The target is a hemerythrin-like domain-containing protein from Myxococcia. Its site is a largely helical surface on which acidic and basic side chains surround a few hydrophobic ones, and the binder is a 68-residue minibinder.

Target sequence: MAHSLQRIRVEDDEREEQMSDEPLMPSEVRRKVLSQHREIEQMLSELEAGVAHLGDGSVDAGQVKRAAYALRGILELHMNFEETHMVPAINDADGFGPERVRHLHSEHADQRRELDRLVDQIREASSADDLKGSVTKLAAMLRKDIEEEERDYVNEKLLRDHIMPSDTFGG

Starting binder: MDDKELRDTLKELGVDEKDIDEYVEIFKKEVKNEKDLAKLLGEIEEKYDVKVDNAFKEFAVKVLKEKQ

Folding the sequences together gives this model.
Amino acid sequence: MAHSLQRIRVEDDEREEQMSDEPLMPSEVRRKVLSQHREIEQMLSELEAGVAHLGDGSVDAGQVKRAAYALRGILELHMNFEETHMVPAINDADGFGPERVRHLHSEHADQRRELDRLVDQIREASSADDLKGSVTKLAAMLRKDIEEEERDYVNEKLLRDHIMPSDTFGG
Amino acid sequence: MDDKELRDTLKELGVDEKDIDEYVEIFKKEVKNEKDLAKLLGEIEEKYDVKVDNAFKEFAVKVLKEKQ
Repeated sequence: MAHSLQRIRVEDDEREEQMSDEPLMPSEVRRKVLSQHREIEQMLSELEAGVAHLGDGSVDAGQVKRAAYALRGILELHMNFEETHMVPAINDADGFGPERVRHLHSEHADQRRELDRLVDQIREASSADDLKGSVTKLAAMLRKDIEEEERDYVNEKLLRDHIMPSDTFGG
Repeated sequence: MDDKELRDTLKELGVDEKDIDEYVEIFKKEVKNEKDLAKLLGEIEEKYDVKVDNAFKEFAVKVLKEKQ
């Protein structure tokens, strides 16, 4: 699934308006977010391995910078995916949904700002030590953010498929 | 998918004229998903020392979806 700076339509439907949007089931959102997290973690490991080899000449700074820029791109698409698909699922999950959505948006704004700052540091790094330090900070930030998100949002308690009897209950 | 629009956008980013044909071909033949796209954009950002902005990212995602 791409995303996802726009509302995504998956079409081919003779079906109603509900199907004109391409909403994903909460369980599918959970699976896709977890898959994206594992891919981000693999990219982090590759980036860290790259900086570890700067001193032996097998990796140059350009390779590390290219990998960091690619990782930033993946992260921005990932946050867009979450805002398009996970936010609605979280909003509807229980009575705390709207507050969780506000918190998630605030966290994403902070994450985008820190990501921009750390990638700018990587772009401007003039030594292998500076580059390694910036990559270490980026990896630590991203791993922490992933862990917290999986604890707080990307779990089977909030992102679950269920029969929706709520419309049938009057009170 | 309009090759002219993609070429013009690459020029605006700062991609050298001599490289544009190669990047257009990579985008059309090798970029199949968002990860491939992120890698291509990262290569451009490093090679030409430019920052790829949100407008270009949105354009590239649109073109990627039209391929599918």

All structures and binding outcomes here come from computer prediction, not from laboratory measurement. Each variant is built on and compared with the baseline, the best design so far. Mutations are always in the binder.

We begin with Glu34Asp + Lys39Met, both in helix 3. Glu34 rests against the target's Leu77, and Lys39 grazes its Ala70. The variant comes out ahead in the prediction and becomes the baseline. The binder shifts, but both new side chains keep the same partners, so the contacts do not explain the gain.

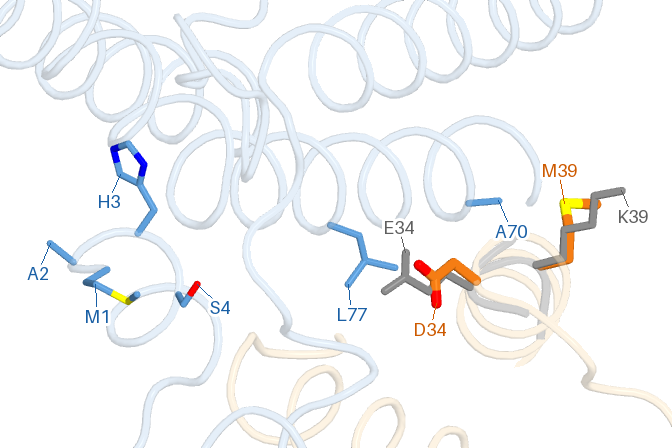
Glu34Asp + Lys39Met with target residues including Ala70 and Leu77; old side chains are gray, new ones orange and the target's blue. Dashes in these pictures mark polar contacts in a single prediction; only those that persist from model to model count as bonds in the text.

Glu45Lys + Asp49Ile alters two acids. Glu45, in helix 3, lies on the target's Tyr69 and forms a salt bridge with its Arg123, which the loop residue Asp49 only brushes. The result is a large predicted loss, with no reliable placement of the binder. Trading two negative charges for a positive one and a hydrocarbon probably suits this arginine-bearing patch poorly.

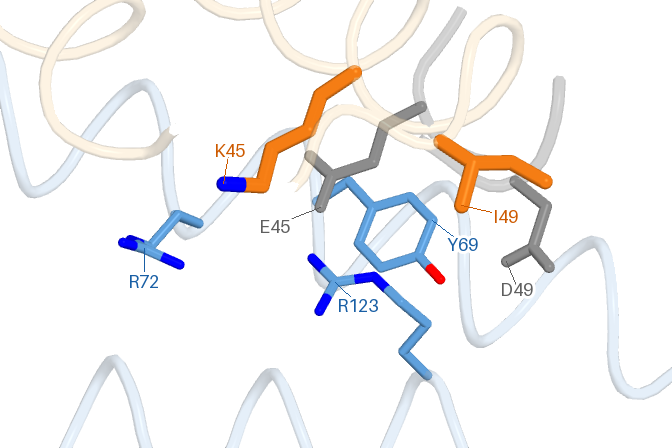
Glu45Lys + Asp49Ile with the target's Tyr69, Arg72 and Arg123.

In helix 4, Asn54Arg + Val61Ala replaces residues that lightly touch the target's Glu76 and Leu77, respectively. The pair is predicted to be neutral, so the baseline stands. In a shifted pose, Arg54 hydrogen-bonds to the target's Asn80 but approaches its like-charged Arg112, while Ala61 has no lasting contact. These effects may cancel.

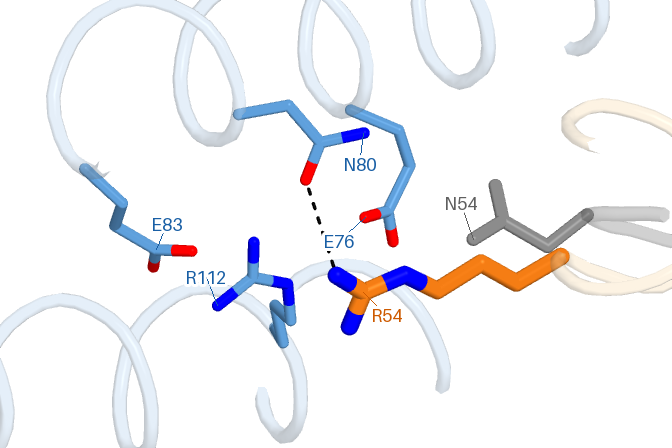
Asn54Arg with the target's Glu76, Asn80, Glu83 and Arg112.

Gly42Ala + Asn54Arg combines the same arginine with a change in helix 3, where Gly42 skims the target's Arg66, Tyr69 and Ala70. The score is essentially unchanged, and neither mutation is kept. Ala42 packs against Tyr69 and Ala70, but Arg54 finds no steady partner. As the binder moves, its Ala38 leaves the target's Ala70 and Ile74, perhaps offsetting the new packing.

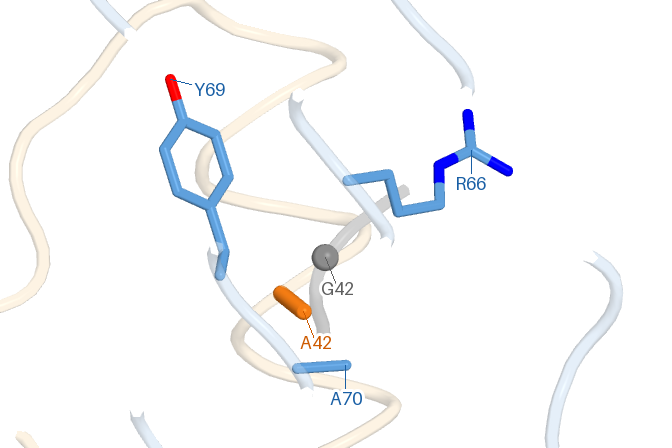
Gly42Ala with the target's Arg66, Tyr69 and Ala70.

Met39Leu + Gly42Met changes two residues that both lie just within reach of the target's Ala70. This variant is far inferior by the score, and its binding mode is uncertain. A long methionine may not fit where glycine lets the helix approach closely, though Leu39 could contribute.

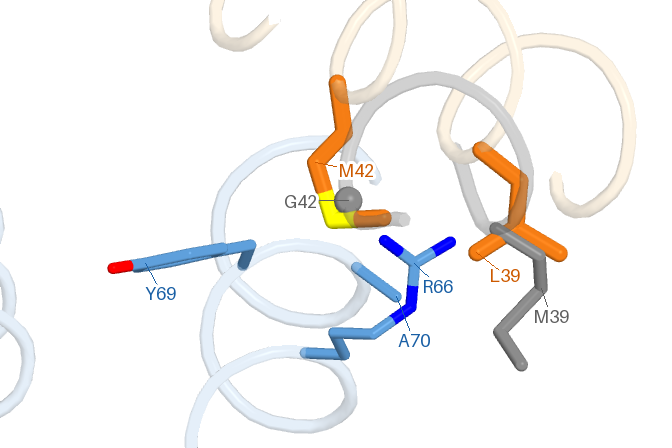
Met39Leu + Gly42Met with the target's Arg66, Tyr69 and Ala70.

Glu46Phe replaces a helix 3 acid that contacts the target's Gly62, Arg66 and Tyr69 and pairs with the charge of Arg66. The mutation is expected to enhance affinity and joins the baseline. Phe46 nestles among the target's Lys65, Arg66, Tyr69 and Arg123, adding a backbone hydrogen bond to Arg123. Lysine and arginine have long hydrocarbon stems, which together with tyrosine plausibly make a good seat for a ring. The pose also adjusts: the binder's Glu43 now bridges to Arg66, and its Asp49 takes over Arg123 from Glu45.

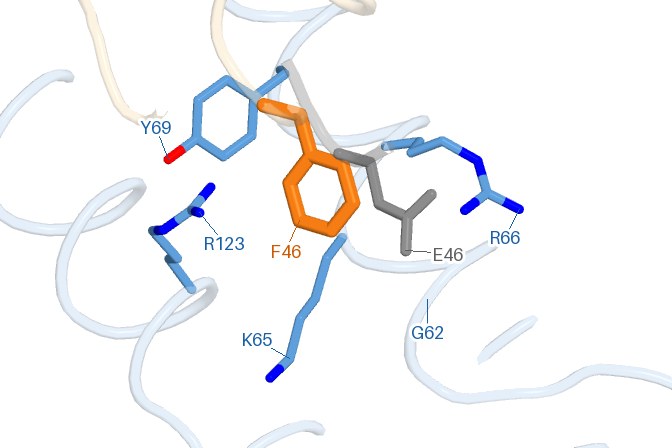
Glu46Phe with the target's Gly62, Lys65, Arg66, Tyr69 and Arg123.

Next is Asp34His + Glu45Gln. Asp34 contacts the target's Leu77, while Glu45 lies on Tyr69 and now pairs with the target's Arg72. The variant falls far behind in the prediction. His34 hydrogen-bonds to the target's Glu39 in an altered pose, and Gln45 keeps Tyr69 but loses the salt bridge. Since glutamine is nearly the shape of glutamate, the missing charge is a reasonable suspect.

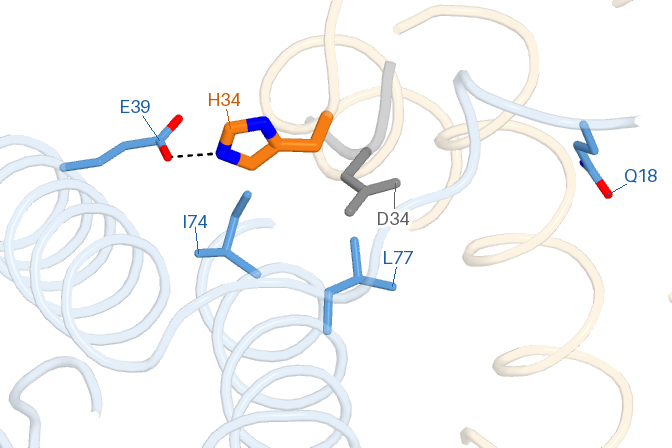
Asp34His with the target's Gln18, Glu39, Ile74 and Leu77.

Glu43Tyr + Glu58Asp changes the helix 3 partner of the target's Arg66 and a helix 4 residue resting on its Asn80. The pair is predicted to be deleterious. Tyr43 packs against the target's Met1 and Arg66 but cannot form a salt bridge, and the shorter Asp58 hardly reaches Asn80. Either could explain the loss.

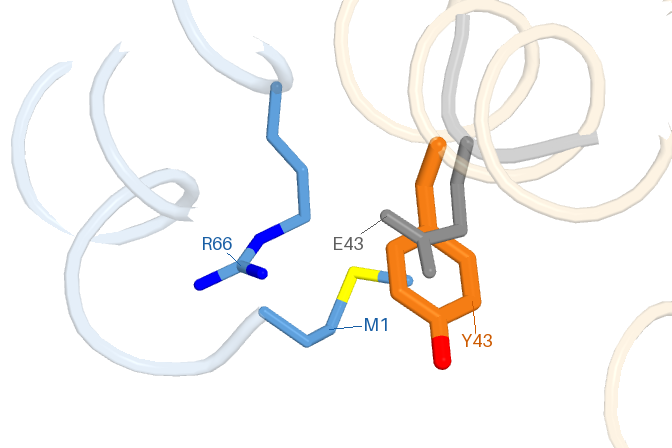
Glu43Tyr with the target's Met1 and Arg66.

Lys51Asn + Glu58Leu again involves the contact with Asn80, along with a loop lysine that bridges the target's Glu76 and Asp116 while lying against its like-charged Arg72. This variant is expected to reduce affinity. Leu58 still meets Asn80, and Asn51 hydrogen-bonds to both acids. Neutral hydrogen bonds may be a poor exchange for salt bridges, even with the repulsion from Arg72 gone.

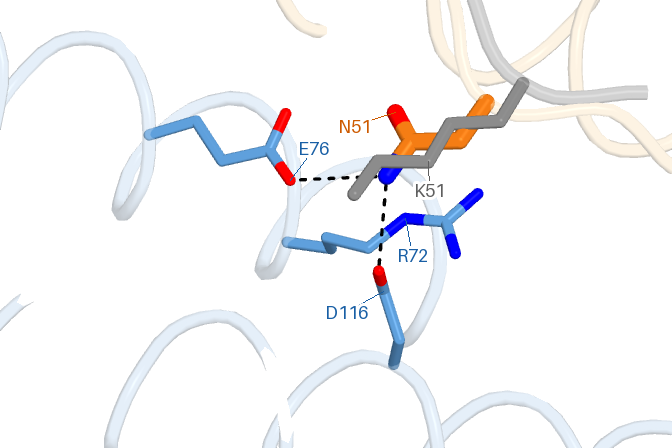
Lys51Asn with the target's Arg72, Glu76 and Asp116.

Gly42Arg acts alone on the glycine that skims the target's Tyr69 and Ala70. The predicted loss is large, and the model cannot place the binder with confidence. Taken with the alanine and methionine variants, this suggests there is room here only for a small residue.

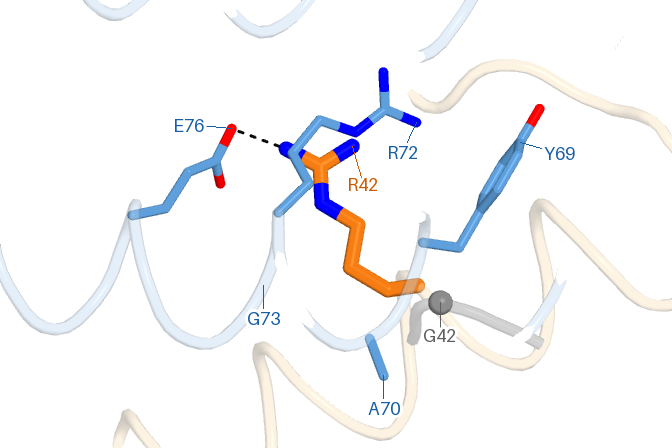
Gly42Arg with the target's Tyr69, Ala70, Arg72, Gly73 and Glu76.

In Leu41Phe + Phe46Leu, the helix 3 residue Leu41 has no regular target contact, whereas Phe46 sits among the target's Lys65, Arg66, Tyr69 and Arg123. The prediction is level with the baseline, which stays. Phe41 also stays clear of the target, and Leu46 retains all four packing partners without the backbone hydrogen bond. Hydrophobic filling may matter more here than aromaticity.

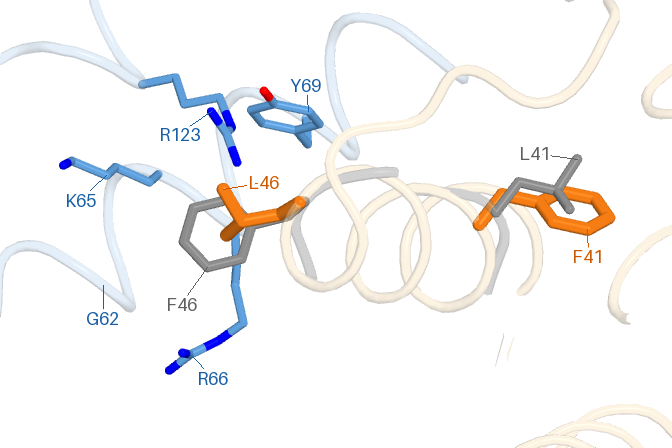
Leu41Phe + Phe46Leu with the target's Gly62, Lys65, Arg66, Tyr69 and Arg123.

Glu43Leu + Phe46Leu makes the same swap in that pocket and also replaces the acid paired with the target's Arg66. It is predicted to be strongly deleterious. Leu46 keeps the packing and even the hydrogen bond, but Leu43 only grazes Arg66. Because Leu46 is tolerated alongside Phe41, the lost salt bridge is the likelier cause.

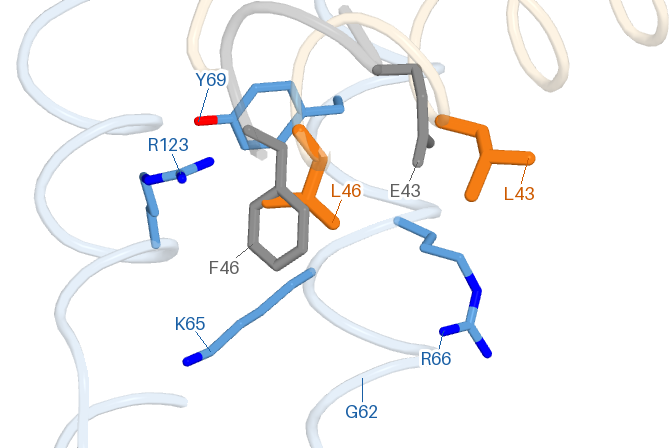
Glu43Leu + Phe46Leu with the target's Gly62, Lys65, Arg66, Tyr69 and Arg123.

Phe46Tyr adds just a hydroxyl to the ring lying between the target's Tyr69 and Arg123. Predicted affinity drops sharply. Tyr46 touches the target's Gly62, Lys65, Arg66 and Tyr69 but leaves Arg123. The binder's Asp49 loses that arginine too, and its Lys51 loses the bridge to the target's Glu76. The hydroxyl appears to force a less favorable pose.

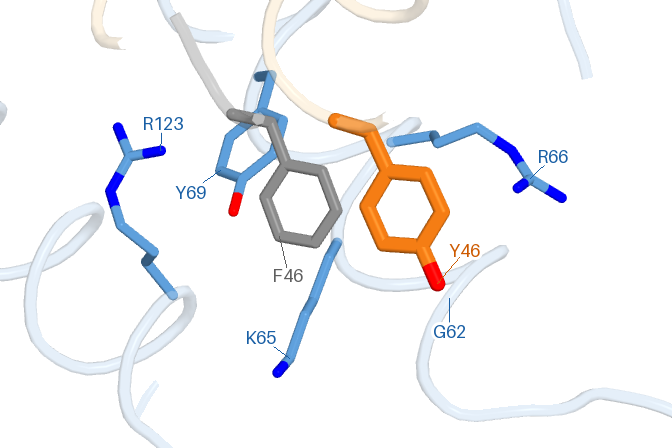
Phe46Tyr with the target's Gly62, Lys65, Arg66, Tyr69 and Arg123.

Thr9Asn + Asn54Arg pairs a helix 1 position lacking steady target contact with Asn54, which now hydrogen-bonds to the target's Asn80. The variant is superior by the score, and both mutations enter the baseline. Asn9 makes no lasting contact. Arg54 keeps the hydrogen bond, packs against Asn80 and reaches the target's Glu83, although Arg112 remains close. That salt bridge, absent from the earlier Arg54 variants, may explain the difference. However, the pose shifts, the binder's Lys35 and Lys57 also gain partners, and a role for Asn9 cannot be excluded.

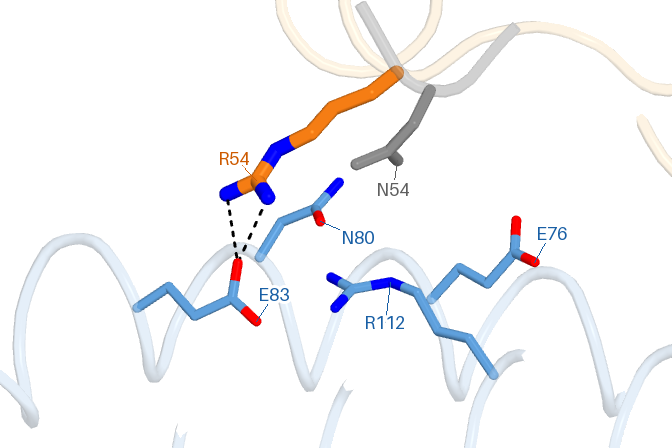
Asn54Arg with the target's Glu76, Asn80, Glu83 and Arg112.

Glu43Asp + Lys57Pro shortens the partner of the target's Arg66 and replaces a helix 4 lysine that bridges to its Glu76 and rests on its Leu77. The variant comes out far behind in the prediction. Asp43 preserves its salt bridge, but Pro57 loses both contacts, and Arg54 parts from the target's Asn80. Proline lacks both the charge and the backbone hydrogen bond donor a helix uses, making it the more likely culprit.

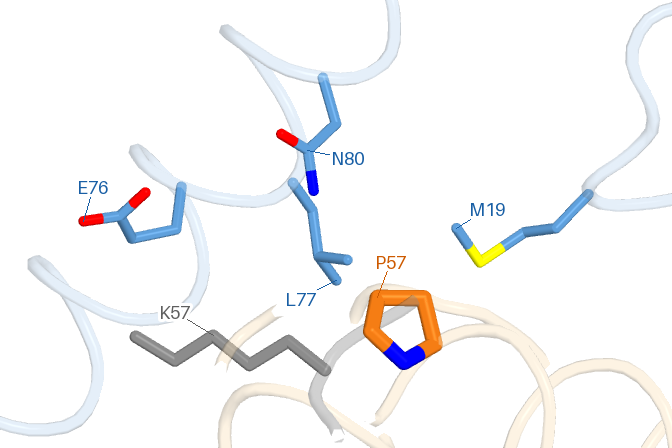
Lys57Pro with the target's Met19, Glu76, Leu77 and Asn80.

Glu45Ala + Lys65Gln removes two binder charges: Glu45 pairs with the target's Arg72, and Lys65, in helix 4, with its Asp21. The pair is expected to reduce affinity greatly. Ala45 still touches the target's Tyr69, but Gln65 has no steady partner and the binder shifts. Losing both salt bridges probably contributes, in unknown proportions.

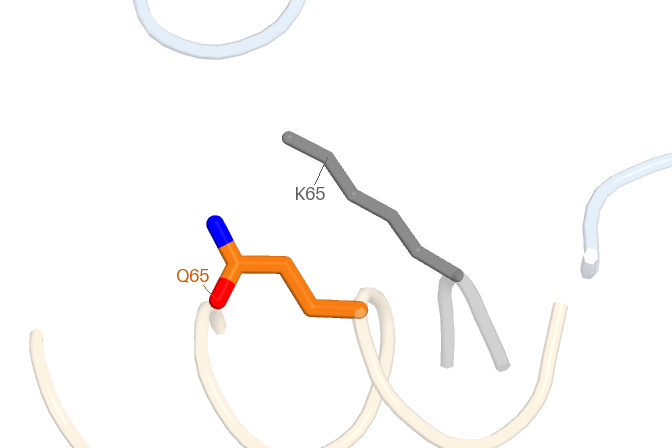
Lys65Gln, with the old binder overlaid on the new pose and no target residue near enough to draw.

Asp34Glu + Glu45Phe restores the original residue beside the target's Leu77 and puts a ring where Glu45 meets its Tyr69 and Arg72. A large predicted loss follows, with no dependable pose. Glu34 is compatible with a defined interface in the starting design, so suspicion falls mainly on position 45.

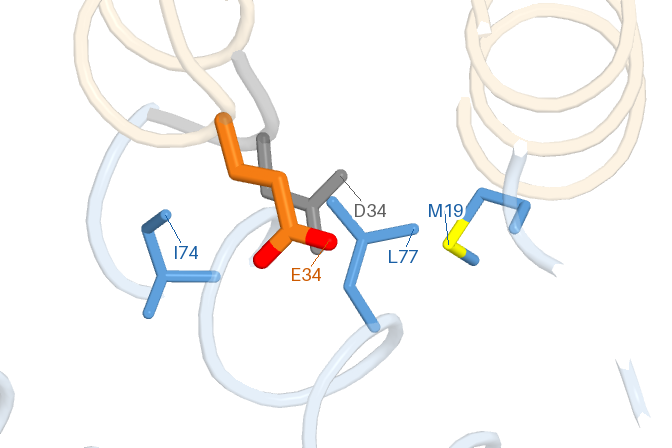
Asp34Glu with the target's Met19, Ile74 and Leu77.

Phe46Met + Arg54Tyr changes the ring that reaches the target's Arg123 and the arginine that engages its Asn80 and Glu83. It is much inferior by the score. Met46 keeps the target's Lys65, Arg66 and Tyr69 but misses Arg123, while Tyr54 packs against Asn80 with neither hydrogen bond nor salt bridge. Both sites may share the blame.

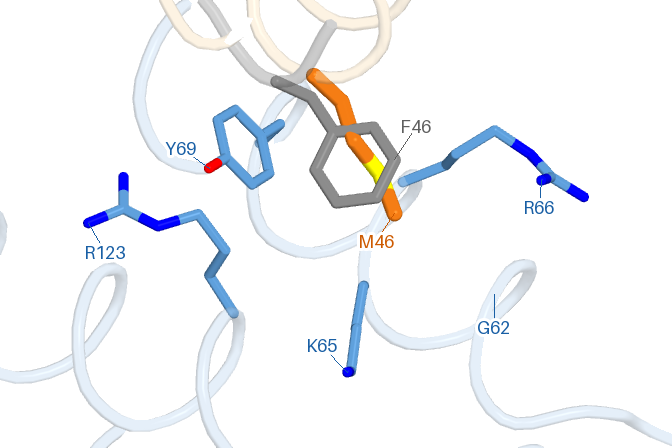
Phe46Met with the target's Gly62, Lys65, Arg66, Tyr69 and Arg123.

Glu45Arg + Asp49Glu reverses the charge facing the target's Arg72 and lengthens the acid paired with its Arg123. The variant is predicted to be highly deleterious, and no trustworthy pose emerges. Position 49 stays acidic, so repulsion between Arg45 and the target's arginines is the simpler explanation.

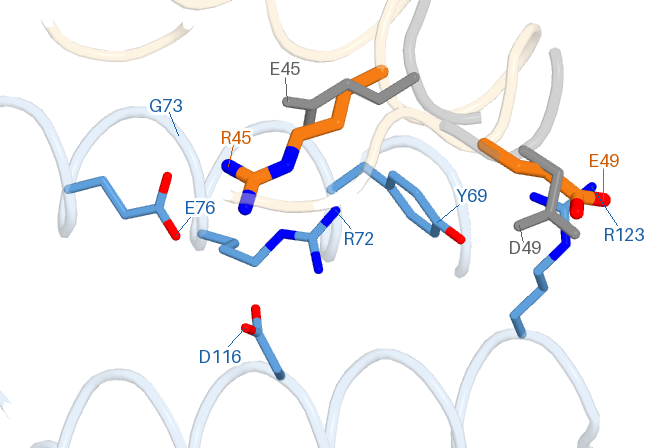
Glu45Arg + Asp49Glu overlaid on the baseline's pose, with target residues including Tyr69, Arg72 and Arg123.

The best design overall carries Thr9Asn + Glu34Asp + Lys39Met + Glu46Phe + Asn54Arg. It is far superior to the start by the score, and its interface is predicted with confidence.

Final binder: MDDKELRDNLKELGVDEKDIDEYVEIFKKEVKNDKDLAMLLGEIEFKYDVKVDRAFKEFAVKVLKEKQ

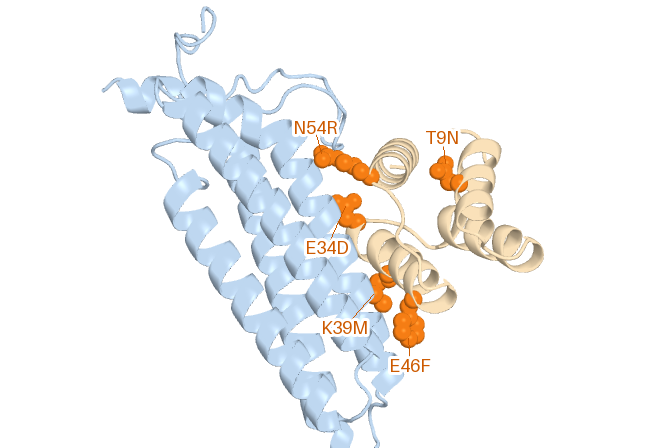
The final complex, with the target pale blue, the binder pale orange and side chains that differ from the start as orange spheres.

The predictions favor a hydrophobic anchor surrounded by matched charges. Binder position 46 wants phenylalanine, or possibly leucine, packed among the target's Lys65, Arg66, Tyr69 and Arg123. Acids at binder positions 43, 45 and 49 meet the target's Arg66, Arg72 and Arg123, respectively. Every variant replacing Glu45 fares much worse, although each also carries a second mutation. The target's acids call for basic partners: Lys51 for Glu76 and Asp116, Lys57 for Glu76, Lys65 for Asp21 and, more tentatively, Arg54 for Glu83. The modelled interface is completed by the binder's Asp34 against the target's Leu77, its Lys35 against Met43 and Glu46, and its Ala38 against Gly73 and Ile74.

Position 42 is best kept as glycine or alanine. The predictions argue against bulk there, tyrosine at 46, proline in helix 4, and neutralizing or reversing the charges that face the target's arginines.